Engineer: The target is an anti-sigma factor antagonist from Micromonosporaceae.

Target sequence: MRATITEHRPDVAVLHLRGELDADTSNELRVVLAELLERPVPRIVVDLTELKFCDSIGLSTFIISKEVIVARGGWLSFASADPFLTKLLRTVGLSRYFAIFPEVDDAIAAGQL

Starting minibinder: SLEERFLAYLKLMARLLRMLAESKMEEKEKEEIKKLARILLDMEEKIIKYAKEQGVDEEEIEFYKKLFKGSKKMLKKVLENPEEVIKEYKKNNN

Predicted structure:
Amino acid sequence: MRATITEHRPDVAVLHLRGELDADTSNELRVVLAELLERPVPRIVVDLTELKFCDSIGLSTFIISKEVIVARGGWLSFASADPFLTKLLRTVGLSRYFAIFPEVDDAIAAGQL
Amino acid sequence: SLEERFLAYLKLMARLLRMLAESKMEEKEKEEIKKLARILLDMEEKIIKYAKEQGVDEEEIEFYKKLFKGSKKMLKKVLENPEEVIKEYKKNNN
């Protein structure tokens, strides 16, 4: 799994995930999220477009971050062009806690309102 | 519903992961971590059973089992040696 961050105005970080997120690869996600959560008001789009798989440990890692993000007035949303990952997030109930958009630009636009 | 059961599991797993990251290796913490691991393993089995009872097809059942493959391995290690799992988790977190 590879995680990279790109910046988008105003004050939005886009976290791009590539490969598979599982118990063996979740450490990089935790490190990158901890870095983003040092921001005064974290505004994060998690781009799942190139992610092939995410297991239960990976999914639970995003839930860990929610309390910090909400407490600081920030937000975290998902962007995925892949219908499979979109269906997964809905099936496991994450769509009740995070917005899911078809593309990164949609997520950024929604967060600016 | 299946969604509600999955979400409850993910929230409890998140609590376990946080405890692993913050553990001071006290005996009371290790026992609570093992207790959560037992509950999570039981929830995994019950989620699969419930999905089958709801008529979820076999291909989708196998995918749900794949979601739990890594967590099952970790949770069993917690029951065998919680100290080792805590050390490994904190090492990778720093």

Analyst: Every complex here is a computed model, and every binding outcome a prediction drawn from it, not a measurement.

Engineer: The first step makes L7T in binder helix 1 and K66R in helix 3. L7 rests against target Y97, and K66 against target F53. What happens?

Analyst: The pair is predicted to strengthen binding and becomes the reference, the design that further substitutions build on and are compared with. T7 hydrogen-bonds to the backbone of target V92, while R66 keeps the F53 contact and adds a salt bridge to target E20. Either polar link could account for the gain.

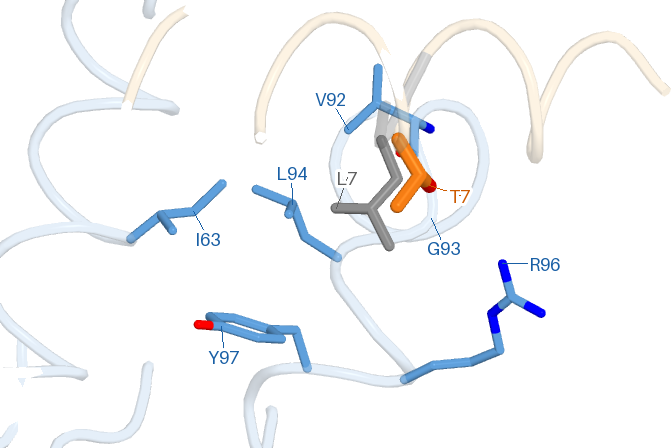
L7T near target V92 and Y97, with the old side chain gray, the new one orange and target residues blue. These views use one predicted model apiece and draw its polar contacts as dashes; the discussion ignores those that don't recur across predictions.

Engineer: What about G70E in helix 3? The glycine only grazes target A23, D55 and I57.

Analyst: The modelled interaction gets much weaker. E70 presses against target A23. Probably there is little room here, and nearby target D55 may repel the added negative charge.

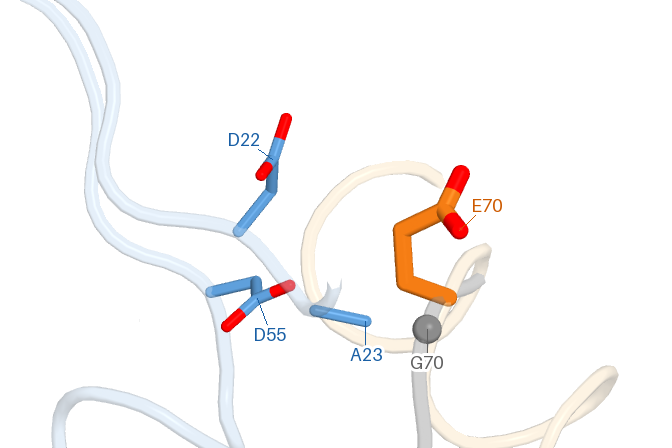
G70E beside target D22, A23 and D55.

Engineer: R66I replaces the arginine that pairs with target E20 and lies against F53. How does it fare?

Analyst: It is predicted to impair binding. Isoleucine still meets F53 but cannot form the salt bridge, suggesting that hydrophobic contact supplies only part of what arginine offers.

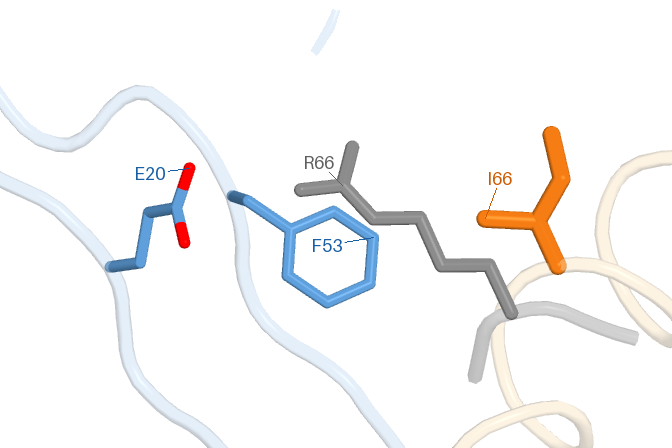
R66I with target E20 and F53.

Engineer: And Y9E with K11A, in helix 1? Y9 touches target S56, and K11 target Y97.

Analyst: This step is predicted to be neutral, so the reference stands. E9 only skims S56, and A11 has no lasting target contact. Apparently neither original contact contributes much.

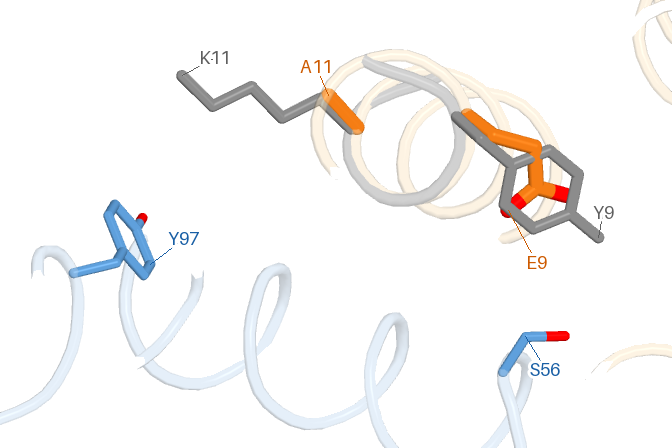
Y9E and K11A with target S56 and Y97.

Engineer: A14 nestles among target S60, I63 and I64, while binder N92, in helix 4, meets target N27. What do A14S and N92Q do?

Analyst: Together they are predicted to weaken binding. S14 hydrogen-bonds to the S60 backbone and keeps I64 but loses I63. Q92 keeps N27 and adds a hydrogen bond to target R30. A hydroxyl may be unwelcome beside the isoleucines, though the two substitutions cannot be judged separately.

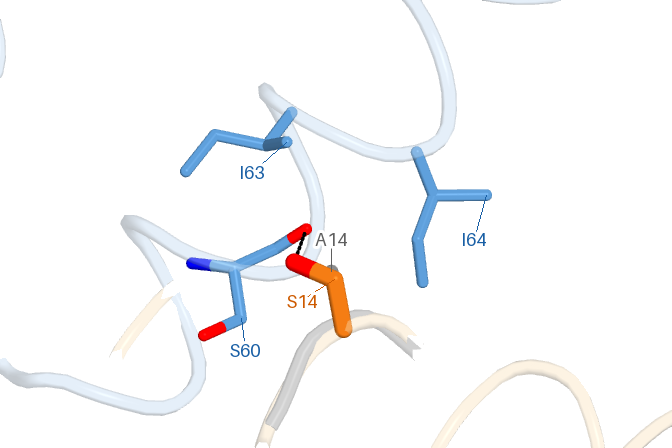
A14S among target S60, I63 and I64.

Engineer: Next are F6Y and M13N. F6 contacts target V92, and M13 target S60.

Analyst: That design is less likely to bind, by the model. Y6 hydrogen-bonds to target S56 and touches L59 and V92, while N13 hydrogen-bonds to S60. However, binder T7 loses its backbone bond to V92, and binder L10 also parts from that valine. The new bonds may not repay the cost of taking polar groups out of water.

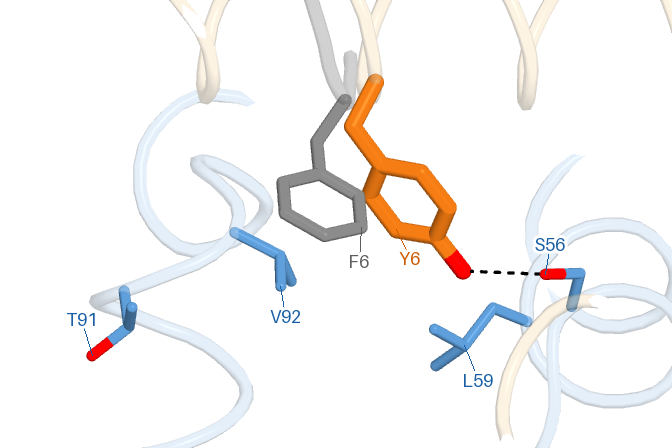
F6Y with target S56, L59 and V92.

Engineer: What if F6V puts a smaller side chain at that contact with target V92?

Analyst: Predicted binding is about the same, and the reference keeps F6. Valine still reaches V92, so an aromatic ring seems unnecessary.

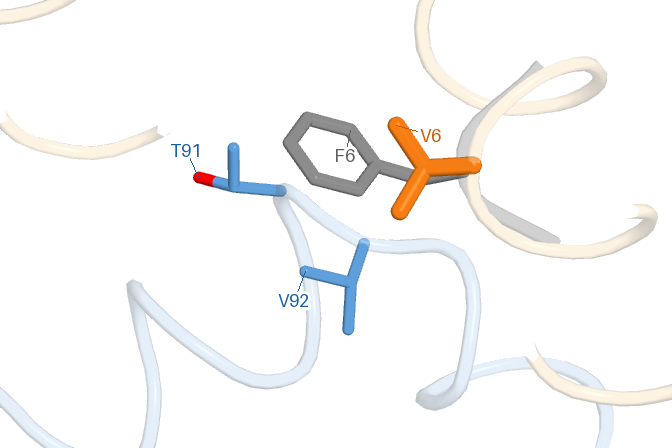
F6V beside target T91 and V92.

Engineer: How about M25E with F63T? M25 is in a binder loop with no persistent target contact, and F63, in helix 3, sits against target F53, F84 and L88.

Analyst: The combination is predicted to be deleterious. E25 stays out of the interface, and T63 merely brushes L88. Losing the ring from that hydrophobic patch is the likelier cause, although it is not isolated.

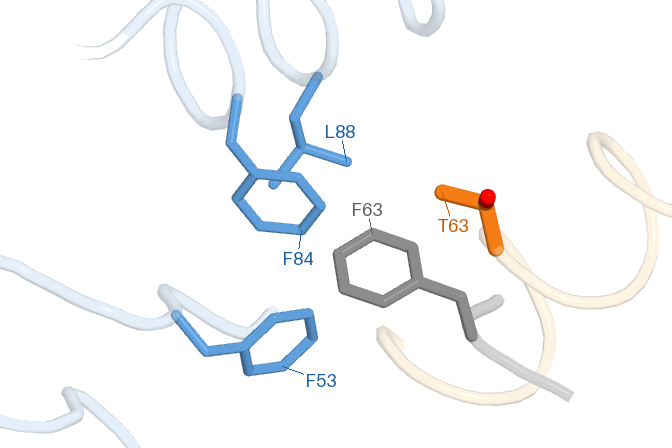
F63T with target F53, F84 and L88.

Engineer: L10 touches target S56, L59, V92 and L94, with a backbone hydrogen bond to S60. Binder L17 lies on target S60 and I64. What comes of L10A with L17W?

Analyst: They are predicted to weaken binding greatly. A10 reaches only target S60 and I63, and W17 lies against target R30 and I57 instead. Alanine probably leaves a hydrophobic hollow unfilled, but the bulky tryptophan could also disturb the fit.

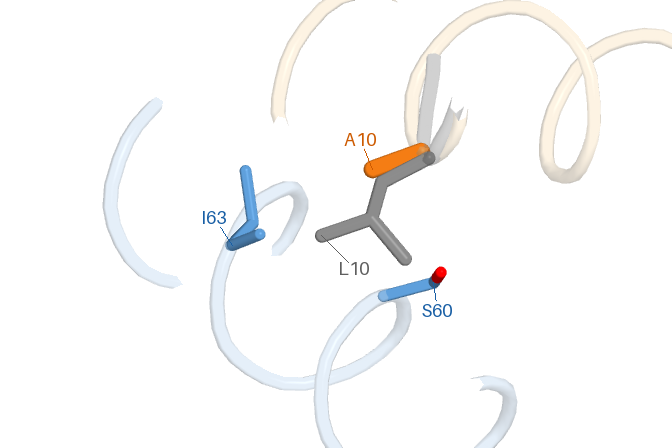
L10A near target S60 and I63, with the old binder laid onto the new pose.

Engineer: R66K returns to lysine where arginine engages target E20 and F53. Does that matter?

Analyst: The modelled interaction gets weaker. K66 touches F53 without the salt bridge, and binder T7 loses its bonds to target V92. Since both lysine and isoleucine fall short, arginine's reach and forked, charged tip seem to matter.

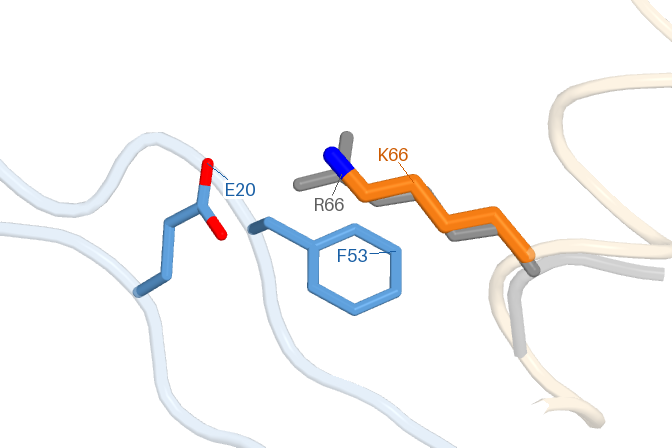
R66K with target E20 and F53.

Engineer: In helix 4, Y89 leans on target R30 and makes a backbone hydrogen bond with it. What does Y89D do?

Analyst: It is predicted to impair binding, even though D89 forms a salt bridge with R30. A charge pair competing with water may be worth less than a broad ring lying along the arginine.

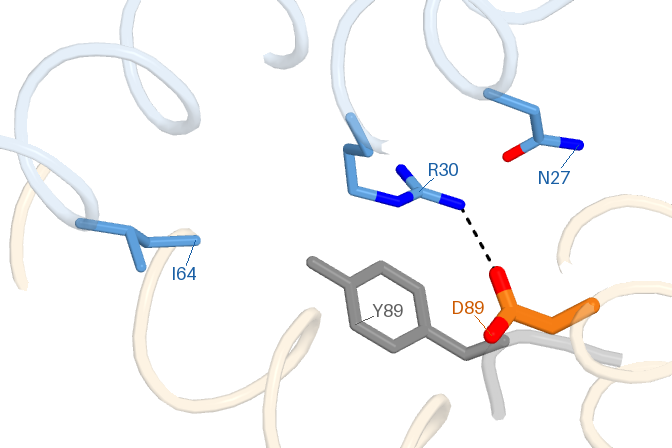
Y89D near target N27, R30 and I64.

Engineer: And F6Y with Y89Q, changing the rings that meet target V92 and R30?

Analyst: This step is predicted to be deleterious. Y6 again hydrogen-bonds to target S56 and touches L59 and V92. Q89 hydrogen-bonds to R30 but gives up the packing. Binder E3 also loses a salt bridge to target R96, and T7 its bonds to V92. The new bonds seem to come at the expense of existing contacts, and either substitution could be responsible.

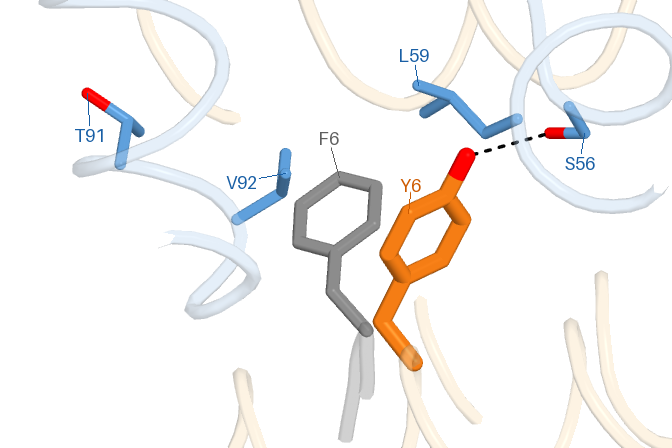
F6Y among target S56, L59, T91 and V92.

Engineer: What about K11F, where the lysine rests on target Y97?

Analyst: It is predicted to improve binding, and joins T7 and R66 in the new reference. F11 keeps Y97 and also reaches target I63. Trimming the lysine to alanine, alongside Y9E, made little difference, so the ring probably covers hydrophobic surface that lysine uses poorly.

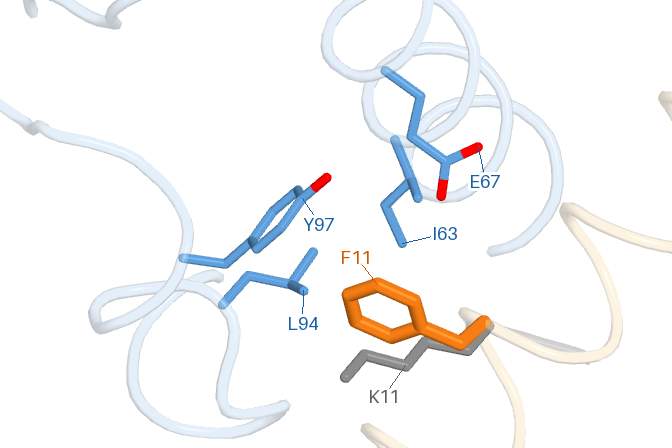
K11F with target I63, L94 and Y97.

Engineer: Now A14L with L67A. A14 touches target S60 and I63. L67, in helix 3, sits against target F53 and L88, and its backbone hydrogen-bonds to target S56.

Analyst: That design is far less likely to bind, by the model. L14 contacts target I63 and I64, while A67 keeps the backbone bonds but loses F53 and L88. A cavity at binder position 67, crowding at 14, or both could explain it.

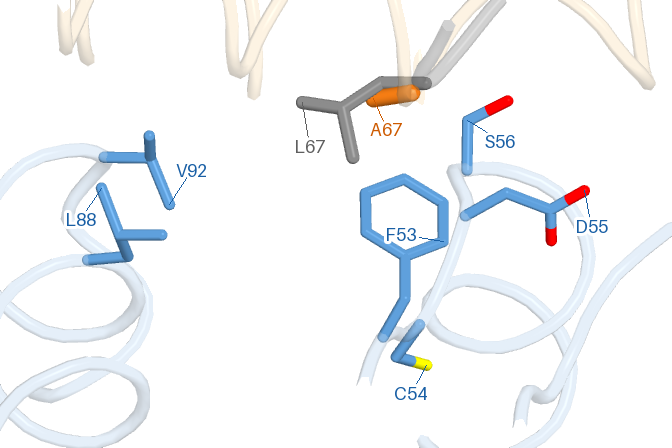
L67A near target F53, S56 and L88.

Engineer: How does M13S fare, at the methionine lying on target S60?

Analyst: It is predicted to be neutral and is not carried forward. S13 trades packing for a hydrogen bond to S60, and binder R18 loses its salt bridge with target E67. These changes may be minor or may offset each other.

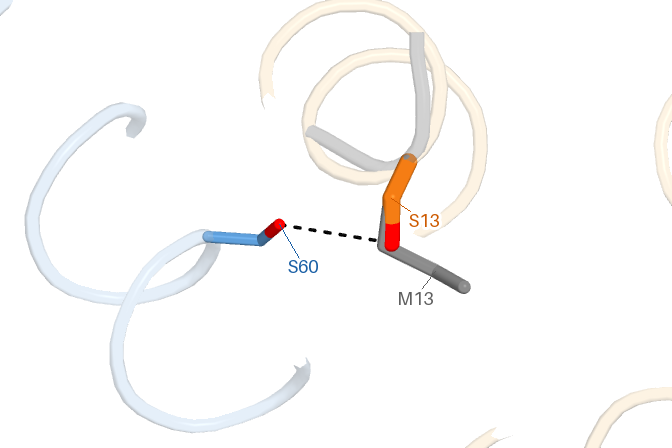
M13S beside target S60.

Engineer: And L17R, where the leucine covers target S60 and I64?

Analyst: The modelled interaction is about as strong as before, so L17 stays. R17 lies along target I57 and I64, and hydrogen-bonds to target S60, T61 and the I57 backbone. Its long stem may stand in for leucine, while losses elsewhere, including binder L10's bond to S60, may cancel any gain.

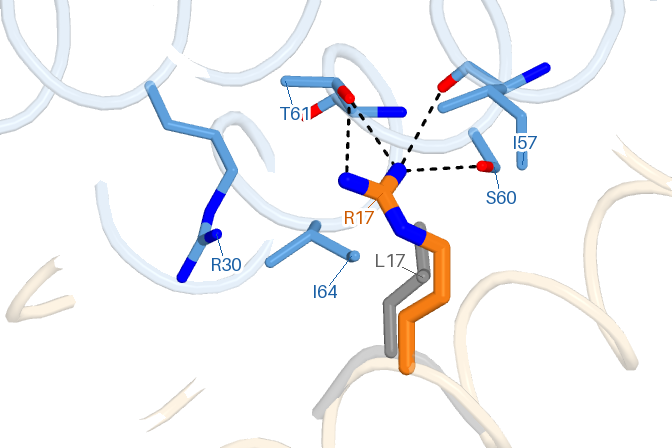
L17R with target I57, S60, T61 and I64.

Engineer: Which design comes out best overall?

Analyst: The one carrying L7T, K11F and K66R. It is predicted to bind far better than the start, and its interface is modelled with confidence.

Final sequence: SLEERFTAYLFLMARLLRMLAESKMEEKEKEEIKKLARILLDMEEKIIKYAKEQGVDEEEIEFYKRLFKGSKKMLKKVLENPEEVIKEYKKNNN

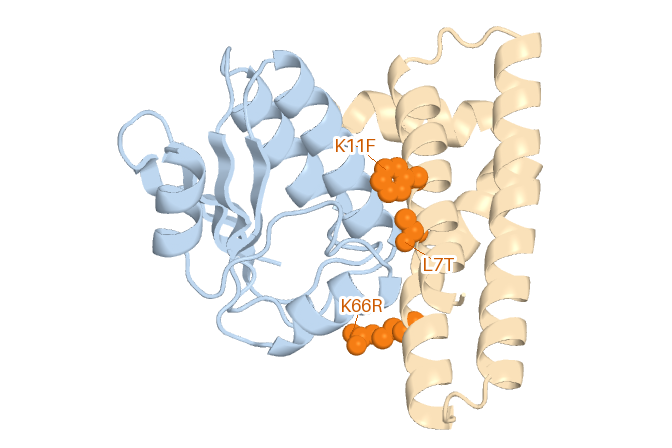
The whole final complex, with the target pale blue, the binder pale orange and side chains that differ from the start as orange spheres.

Engineer: What does this target want from a binder?

Analyst: The predictions favor hydrophobic packing from binder helices 1 and 3. That means leucine at 10 against target L59, V92 and L94, phenylalanine at 11 spanning target I63 and Y97, and large nonpolar residues at 63 and 67 over target F53 and L88. Small, nonpolar alanine appears to suit binder position 14. The evidence for 10, 14, 63 and 67 comes from paired substitutions, so it is less certain.

Around that core, they favor arginine at 66 to reach target E20 and tyrosine at 89 against target R30. Threonine at 7 bonds to the target backbone, though its own contribution is not isolated. Binder positions 6, 13 and 17 have some latitude, accepting valine, serine and arginine respectively.

The predictions argue against shrinking the large core residues at 10, 63 and 67, putting glutamate at binder position 70 near target D55, or giving up the ring at 89 for a polar contact. On this surface, an added hydrogen bond or salt bridge is often not enough to improve predicted binding.